Client: The target is a bacterial toxin of the BrnT family. The site combines helix, strand and loop residues, several of them acidic, and includes the end of the chain.

Target sequence: MNYEFDPAKNESNLGKHGLSLTDAEGFEWETAIVREDTRMKYAEPRFEATGYIGDRLHVMIYCRRSDAVRVISLRKANKREEKRYAET

Starting minibinder, 75 residues: SEKEELIGLRMAIINGYRAFKKEVKKVGDEKFEEVLEELKEDLAKIRKIKDAEEFRRASKEYLRIVFENMKLMAQ

Predicted complex (target, then binder):
Amino acid sequence: MNYEFDPAKNESNLGKHGLSLTDAEGFEWETAIVREDTRMKYAEPRFEATGYIGDRLHVMIYCRRSDAVRVISLRKANKREEKRYAET
Amino acid sequence: SEKEELIGLRMAIINGYRAFKKEVKKVGDEKFEEVLEELKEDLAKIRKIKDAEEFRRASKEYLRIVFENMKLMAQ
């Protein structure tokens, strides 16, 4: 899985969530749940993936590219998101 | 309740798969890597099952297979 990101987004994510977008490299897709992110009208489709990095559930917002995942944001899942993951 | 049981089984098969994958990575045995691939595919199919009784049966069988292969790796 190839990953890419905007350096400015990486700095923003580090400030807001304490995580580098490079942490996405450990994301476990096999057990993730994915939905399209329709909270706003975006220039290209955005997706929300909930899945494990290590022993913690995370939420990744990303766009699909030919052979890559373009990571927009990454943070730990909250309790509501953990509950949704267990129910899906 | 039935809903709570099904949620528990869903998390159990996910956690079982993840635990098995971690052990296979430690061991590096080709035989268990083949089993891991089969378990990955089975997990995806079971998670899509809509019928509660079918899901329960498949999940319990999945867990037995995971546990048996974990024991074999621990020898």

Consultant: Every structure and outcome here is computed from a predicted interface, not measured. Mutations are always in the binder, and the residues they touch are the target's.

Client: The first variant changes Arg10 to Ser and Arg18 to Met in helix 1. Arg10 hydrogen-bonds to the target's Thr88 backbone. Arg18 forms a salt bridge with Glu28, lies against Tyr52 and hydrogen-bonds to the Gly54 backbone.

Consultant: It ranks far worse than the start, and no reliable pose emerges. Losing both arginines' polar contacts is a likely cause, though their shares can't be separated.

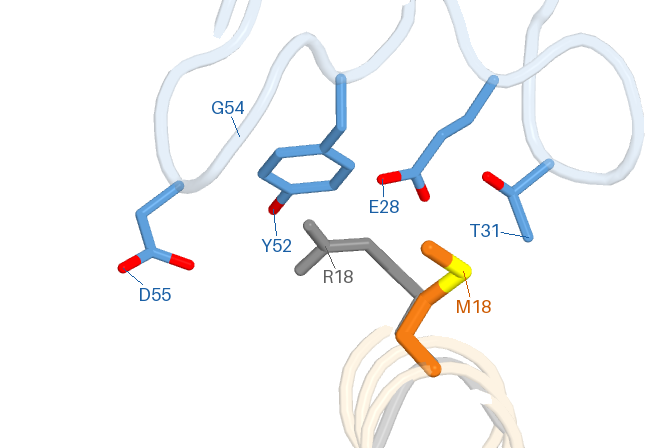
Arg18 to Met, overlaid on the earlier pose, with the old side chain gray, the new orange, and target residues including Glu28, Tyr52 and Gly54 blue. Dashes in these pictures mark polar contacts in a single prediction; the text counts only contacts that most of the models share.

Client: What about Ala12 to Gly in helix 1 with Glu37 to Ala in helix 2? Neither steadily touches the target.

Consultant: This is a better predicted binder and becomes the running best. Neither new residue makes steady contact either, so the contacts don't explain the gain.

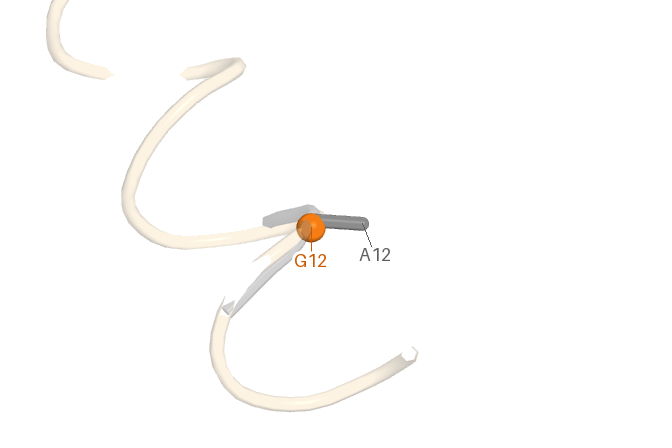
Ala12 to Gly, with no target residue near enough to draw.

Client: Next come Ile14 to Leu and Arg18 to Val. Ile14, in helix 1, rests against Thr31 and Tyr85, while Arg18 holds Glu28, Tyr52 and Gly54.

Consultant: The pair is far inferior by the score and can't be placed confidently. Valine lacks arginine's reach and charge, and leucine's different branching may also matter.

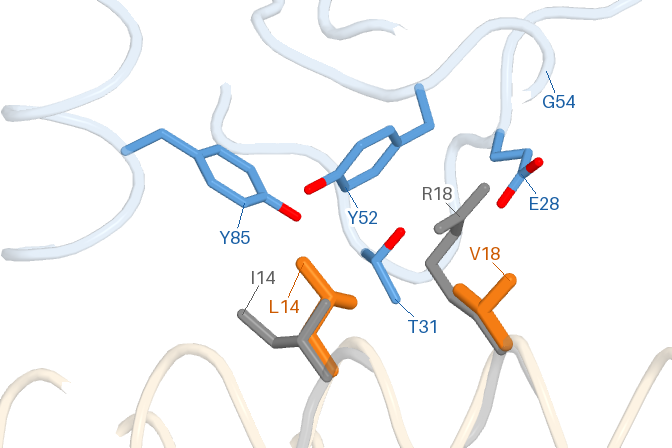
Arg18 to Val and Ile14 to Leu, overlaid on the earlier pose near target Glu28, Thr31, Tyr52 and Tyr85.

Client: And Ile7 to Arg with Arg18 to Lys? Ile7, in helix 1, touches Ala86 and Glu87, and Arg18 pairs with Glu28.

Consultant: Together they are predicted to weaken binding greatly, leaving the pose uncertain. Position 18 stays positive, so side-chain shape at either position may be responsible.

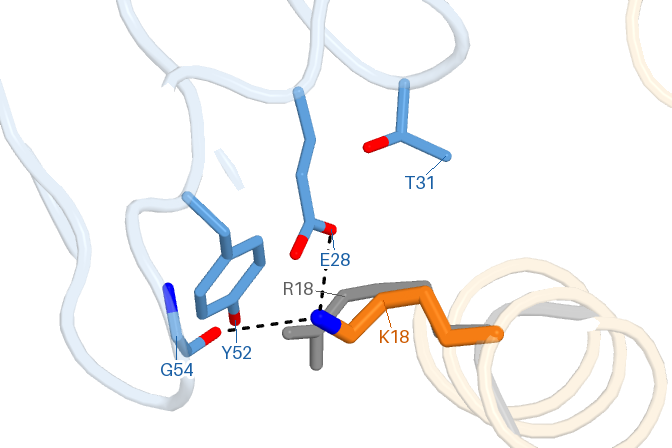
Arg18 to Lys beside target Glu28, Tyr52 and Gly54.

Client: Lys21, in helix 1, forms a salt bridge with the target's Glu30. What does Lys21 to Gly do?

Consultant: It ranks worse. Glycine makes no steady contact, so the lost charge pair is the probable cost, perhaps along with a looser helix.

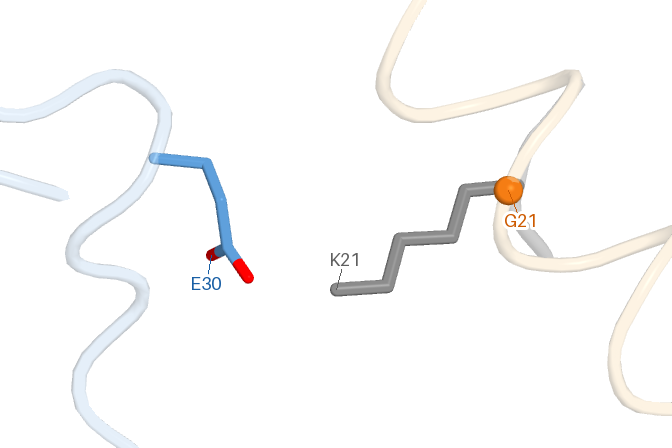
Lys21 to Gly near target Glu30.

Client: How does Ile7 to Asp fare, where isoleucine meets Ala86 and Glu87?

Consultant: It is a poorer predicted binder. Aspartate loses Ala86 and puts a negative charge against Glu87, which probably repels it. The binder's Arg10 also shifts its hydrogen bond from the backbone of Thr88 to that of Ala86.

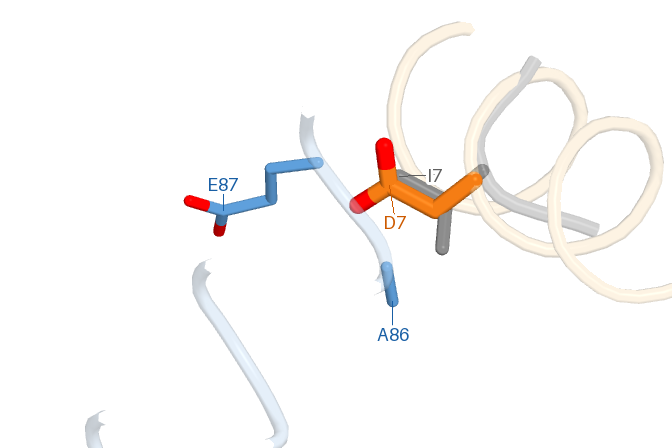
Ile7 to Asp beside target Ala86 and Glu87.

Client: In helix 2, take Glu38 to Gln and Lys40 to His. Glu38 has no steady partner, while Lys40 lies against the target's Glu30 and forms a salt bridge with it.

Consultant: This variant is superior by the score, and both mutations join the running best. His40 touches Glu30 without the salt bridge, and Gln38 gains no partner. Removing a negative charge may suit an acidic site, but neither mutation can be credited alone.

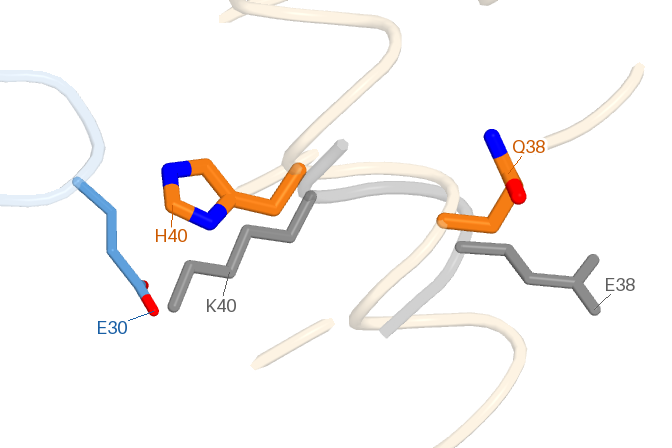
Lys40 to His and Glu38 to Gln, with target Glu30.

Client: What of Ile7 to Val, at the contact with Ala86 and Glu87?

Consultant: It ranks about the same, so Ile7 stays. Valine keeps both contacts, suggesting that a smaller nonpolar side chain suffices.

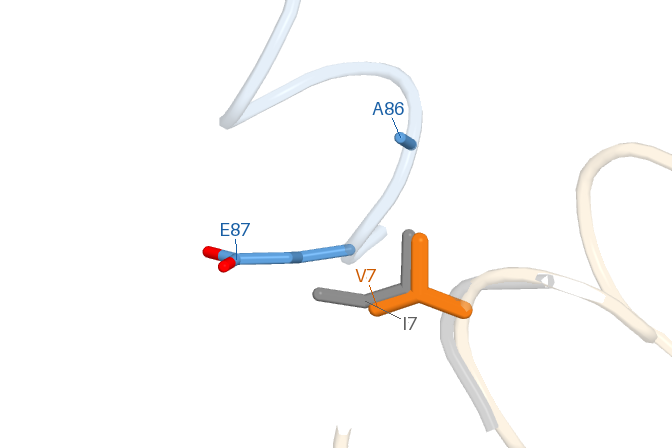
Ile7 to Val against target Ala86 and Glu87.

Client: Now Ile14 to Gln with Tyr17 to Asn. Ile14 touches Thr31 and Tyr85. Tyr17, a helical turn away, lies against Glu30 and Thr31 and initially hydrogen-bonds to Glu30.

Consultant: Binding is predicted to weaken sharply, with no dependable pose. Two polar amides probably make poor substitutes for those broad packing surfaces.

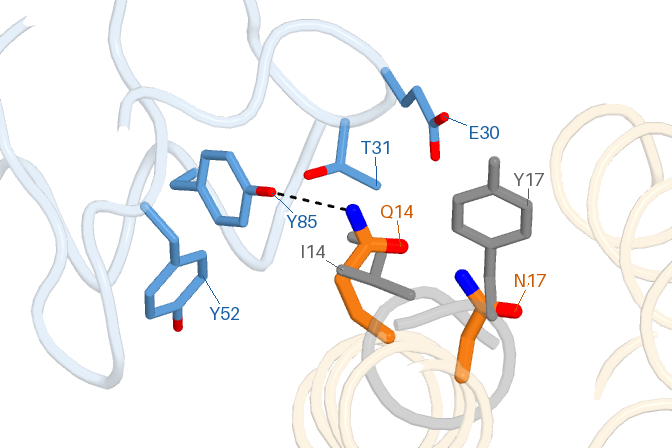
Ile14 to Gln and Tyr17 to Asn among target Glu30, Thr31, Tyr52 and Tyr85.

Client: And Ile7 to Gln with Tyr17 to Phe? Ile7 meets Ala86 and Glu87, and Tyr17 meets Glu30 and Thr31.

Consultant: That is inferior by the score. Phe17 keeps both partners, while Gln7 keeps only Glu87. The lost Ala86 contact, the missing hydroxyl or both could account for it.

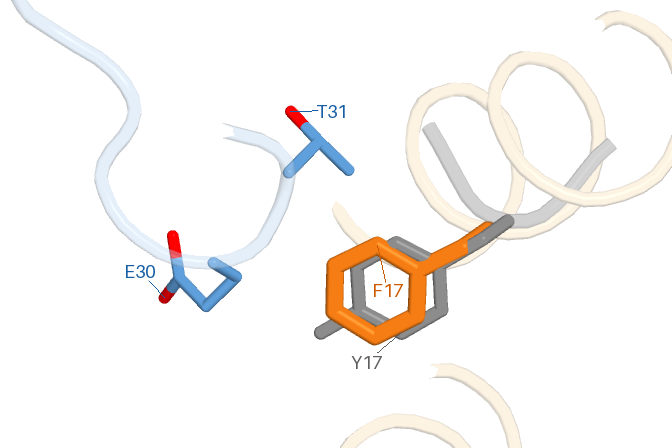
Tyr17 to Phe beside target Glu30 and Thr31.

Client: What does Arg18 to Lys do alone, given arginine's contacts with Glu28, Tyr52 and Gly54?

Consultant: It ranks far worse. Lysine retains all three interactions, so the contacts don't explain the drop. Arginine's flat guanidinium group may offer hydrogen-bond geometry and aromatic packing that an amine can't match.

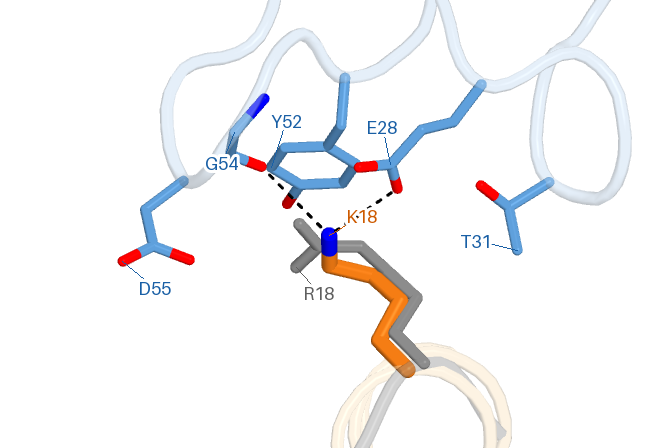
Arg18 to Lys among target Glu28, Tyr52, Gly54 and Asp55.

Client: Consider Lys3 to Glu with Arg10 to Leu. Lys3, in helix 1, forms a salt bridge with Glu87. Arg10 touches Glu87 and Thr88, hydrogen-bonding to the latter's backbone.

Consultant: The result is a much poorer predicted binder that doesn't settle into a clear pose. Glu3 might repel Glu87, and leucine's side chain can't hydrogen-bond.

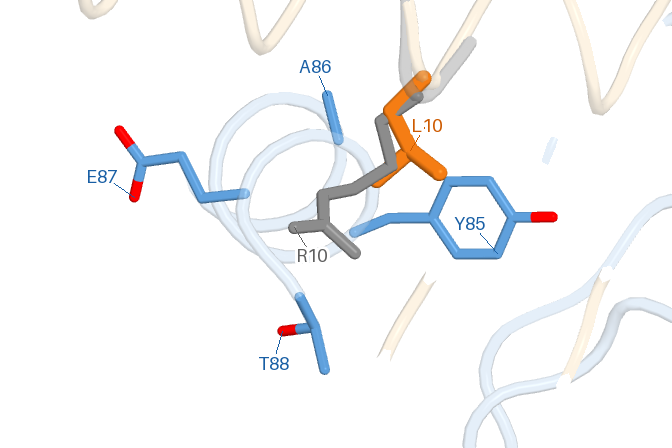
Arg10 to Leu near target Tyr85 through Thr88.

Client: How about Ile14 to Gln with Arg47 to Val? Ile14 contacts Thr31 and Tyr85, and Arg47 reaches from helix 2 to hydrogen-bond with the Thr31 backbone.

Consultant: By the score it is far inferior, and its placement is unreliable. Both variants containing Gln14 fare badly, which casts suspicion on it, but neither isolates it.

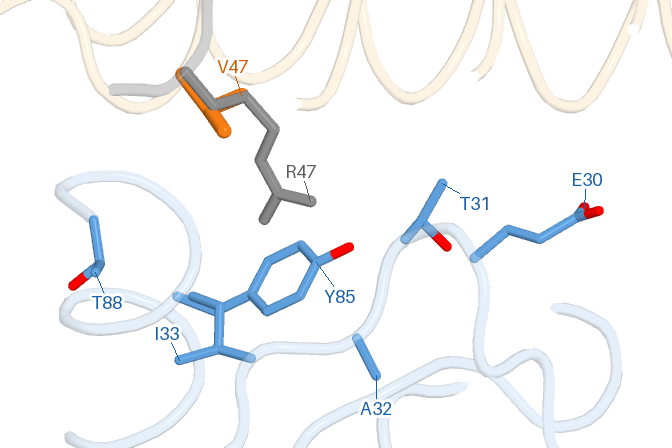
Arg47 to Val, overlaid on the earlier pose near target Thr31, Ile33 and Tyr85.

Client: And Arg10 to Leu by itself, where arginine holds Glu87 and Thr88?

Consultant: That alone is predicted to weaken binding greatly, and no convincing pose appears. The target's chain end seems to need arginine's charge, reach or hydrogen bonding.

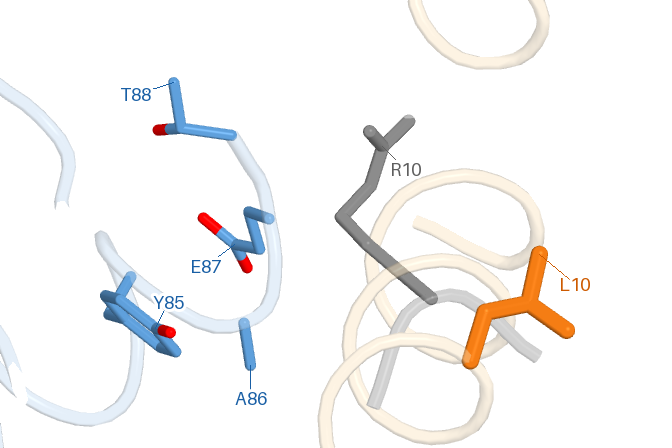
Arg10 to Leu, overlaid on the earlier pose beside target Tyr85 through Thr88.

Client: The binder's own Glu30, in helix 2, has no steady target contact. What about Glu30 to Pro?

Consultant: It ranks better and is carried into the running best. Proline adds no steady contact, so the reason is unclear. It might stiffen the local backbone, or help by removing a negative charge.

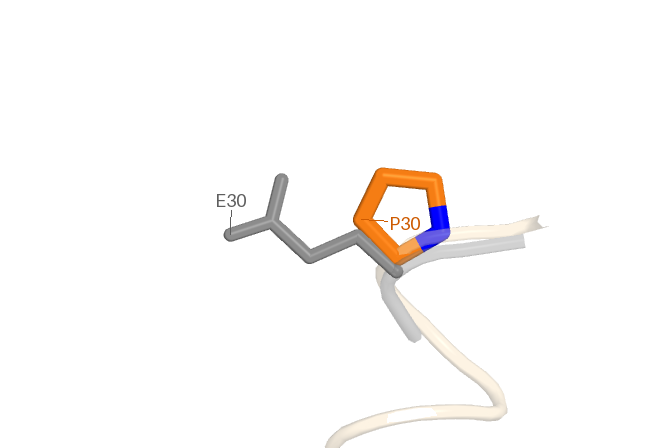
Binder Glu30 to Pro, with no target residue close enough to show.

Client: Take Arg10 to Leu with His40 to Leu. Arg10 engages Glu87 and Thr88, and His40 touches the target's Glu30.

Consultant: This ranks far worse. Leu40 still touches Glu30, but Leu10 meets only Ala86. Elsewhere, the binder's Tyr17 loses its packing against Glu30, and Arg47 gains a hydrogen bond to the Tyr85 backbone. Losing Arg10 probably dominates, given its effect alone.

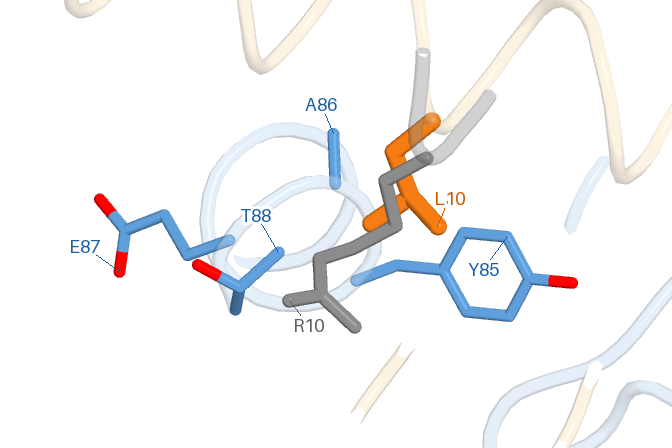
Arg10 to Leu with target Tyr85, Ala86, Glu87 and Thr88.

Client: Met11, in helix 1, lies across Tyr85 and Ala86. What does Met11 to Val give?

Consultant: A poorer predicted binder. Valine keeps Ala86 but loses Tyr85, probably because it is too short.

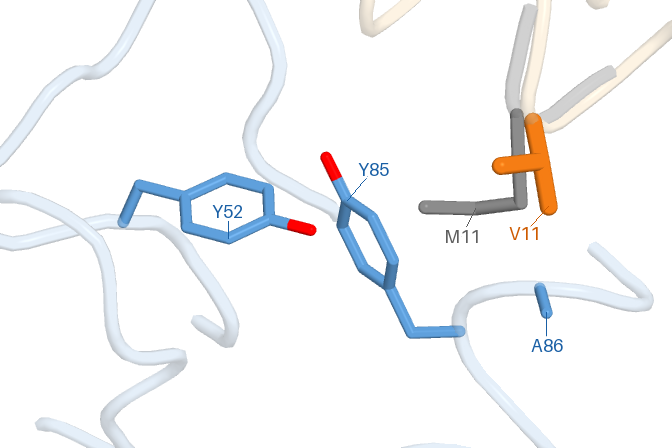
Met11 to Val near target Tyr52, Tyr85 and Ala86.

Client: Which design is best overall?

Consultant: The one combining Ala12 to Gly, Glu30 to Pro, Glu37 to Ala, Glu38 to Gln and Lys40 to His. It ranks far better than the start, with a confidently predicted interface.

Final sequence: SEKEELIGLRMGIINGYRAFKKEVKKVGDPKFEEVLAQLHEDLAKIRKIKDAEEFRRASKEYLRIVFENMKLMAQ

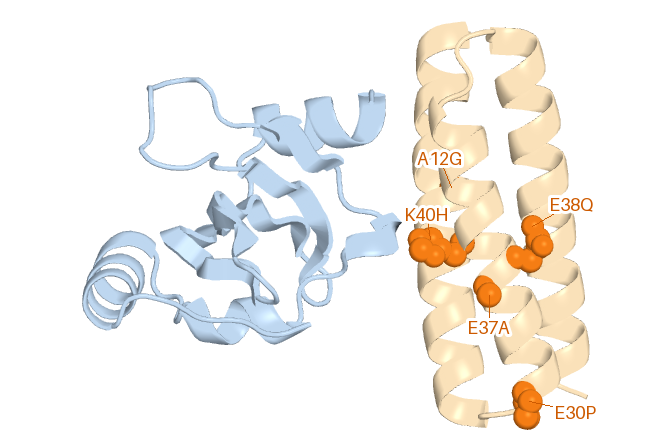
The final complex, with the target pale blue, the binder pale orange and side chains that differ from the start as orange spheres.

Client: So what does this target want from a binder?

Consultant: The predictions favor a helix with positive side chains around a nonpolar patch. The clearest preferences are Arg10 at the target's Thr88, and Arg18 at its Glu28, Tyr52 and Gly54, where even lysine falls far short. Lys21 is favored opposite its Glu30.

For packing, they favor isoleucine or valine at binder position 7 and methionine's reach at 11. Ile14, Tyr17 and Arg47 surround the target's Thr31 and look worth keeping, though that evidence comes from paired mutations. In the final model, His40 also touches the target's Glu30, and Lys22 pairs with its Asp55.

They disfavor an acid beside the target's Glu87 and short replacements for the long side chains of helix 1. Every gain removes a binder glutamate outside the interface, so less negative charge may suit this acidic site, although that remains an inference.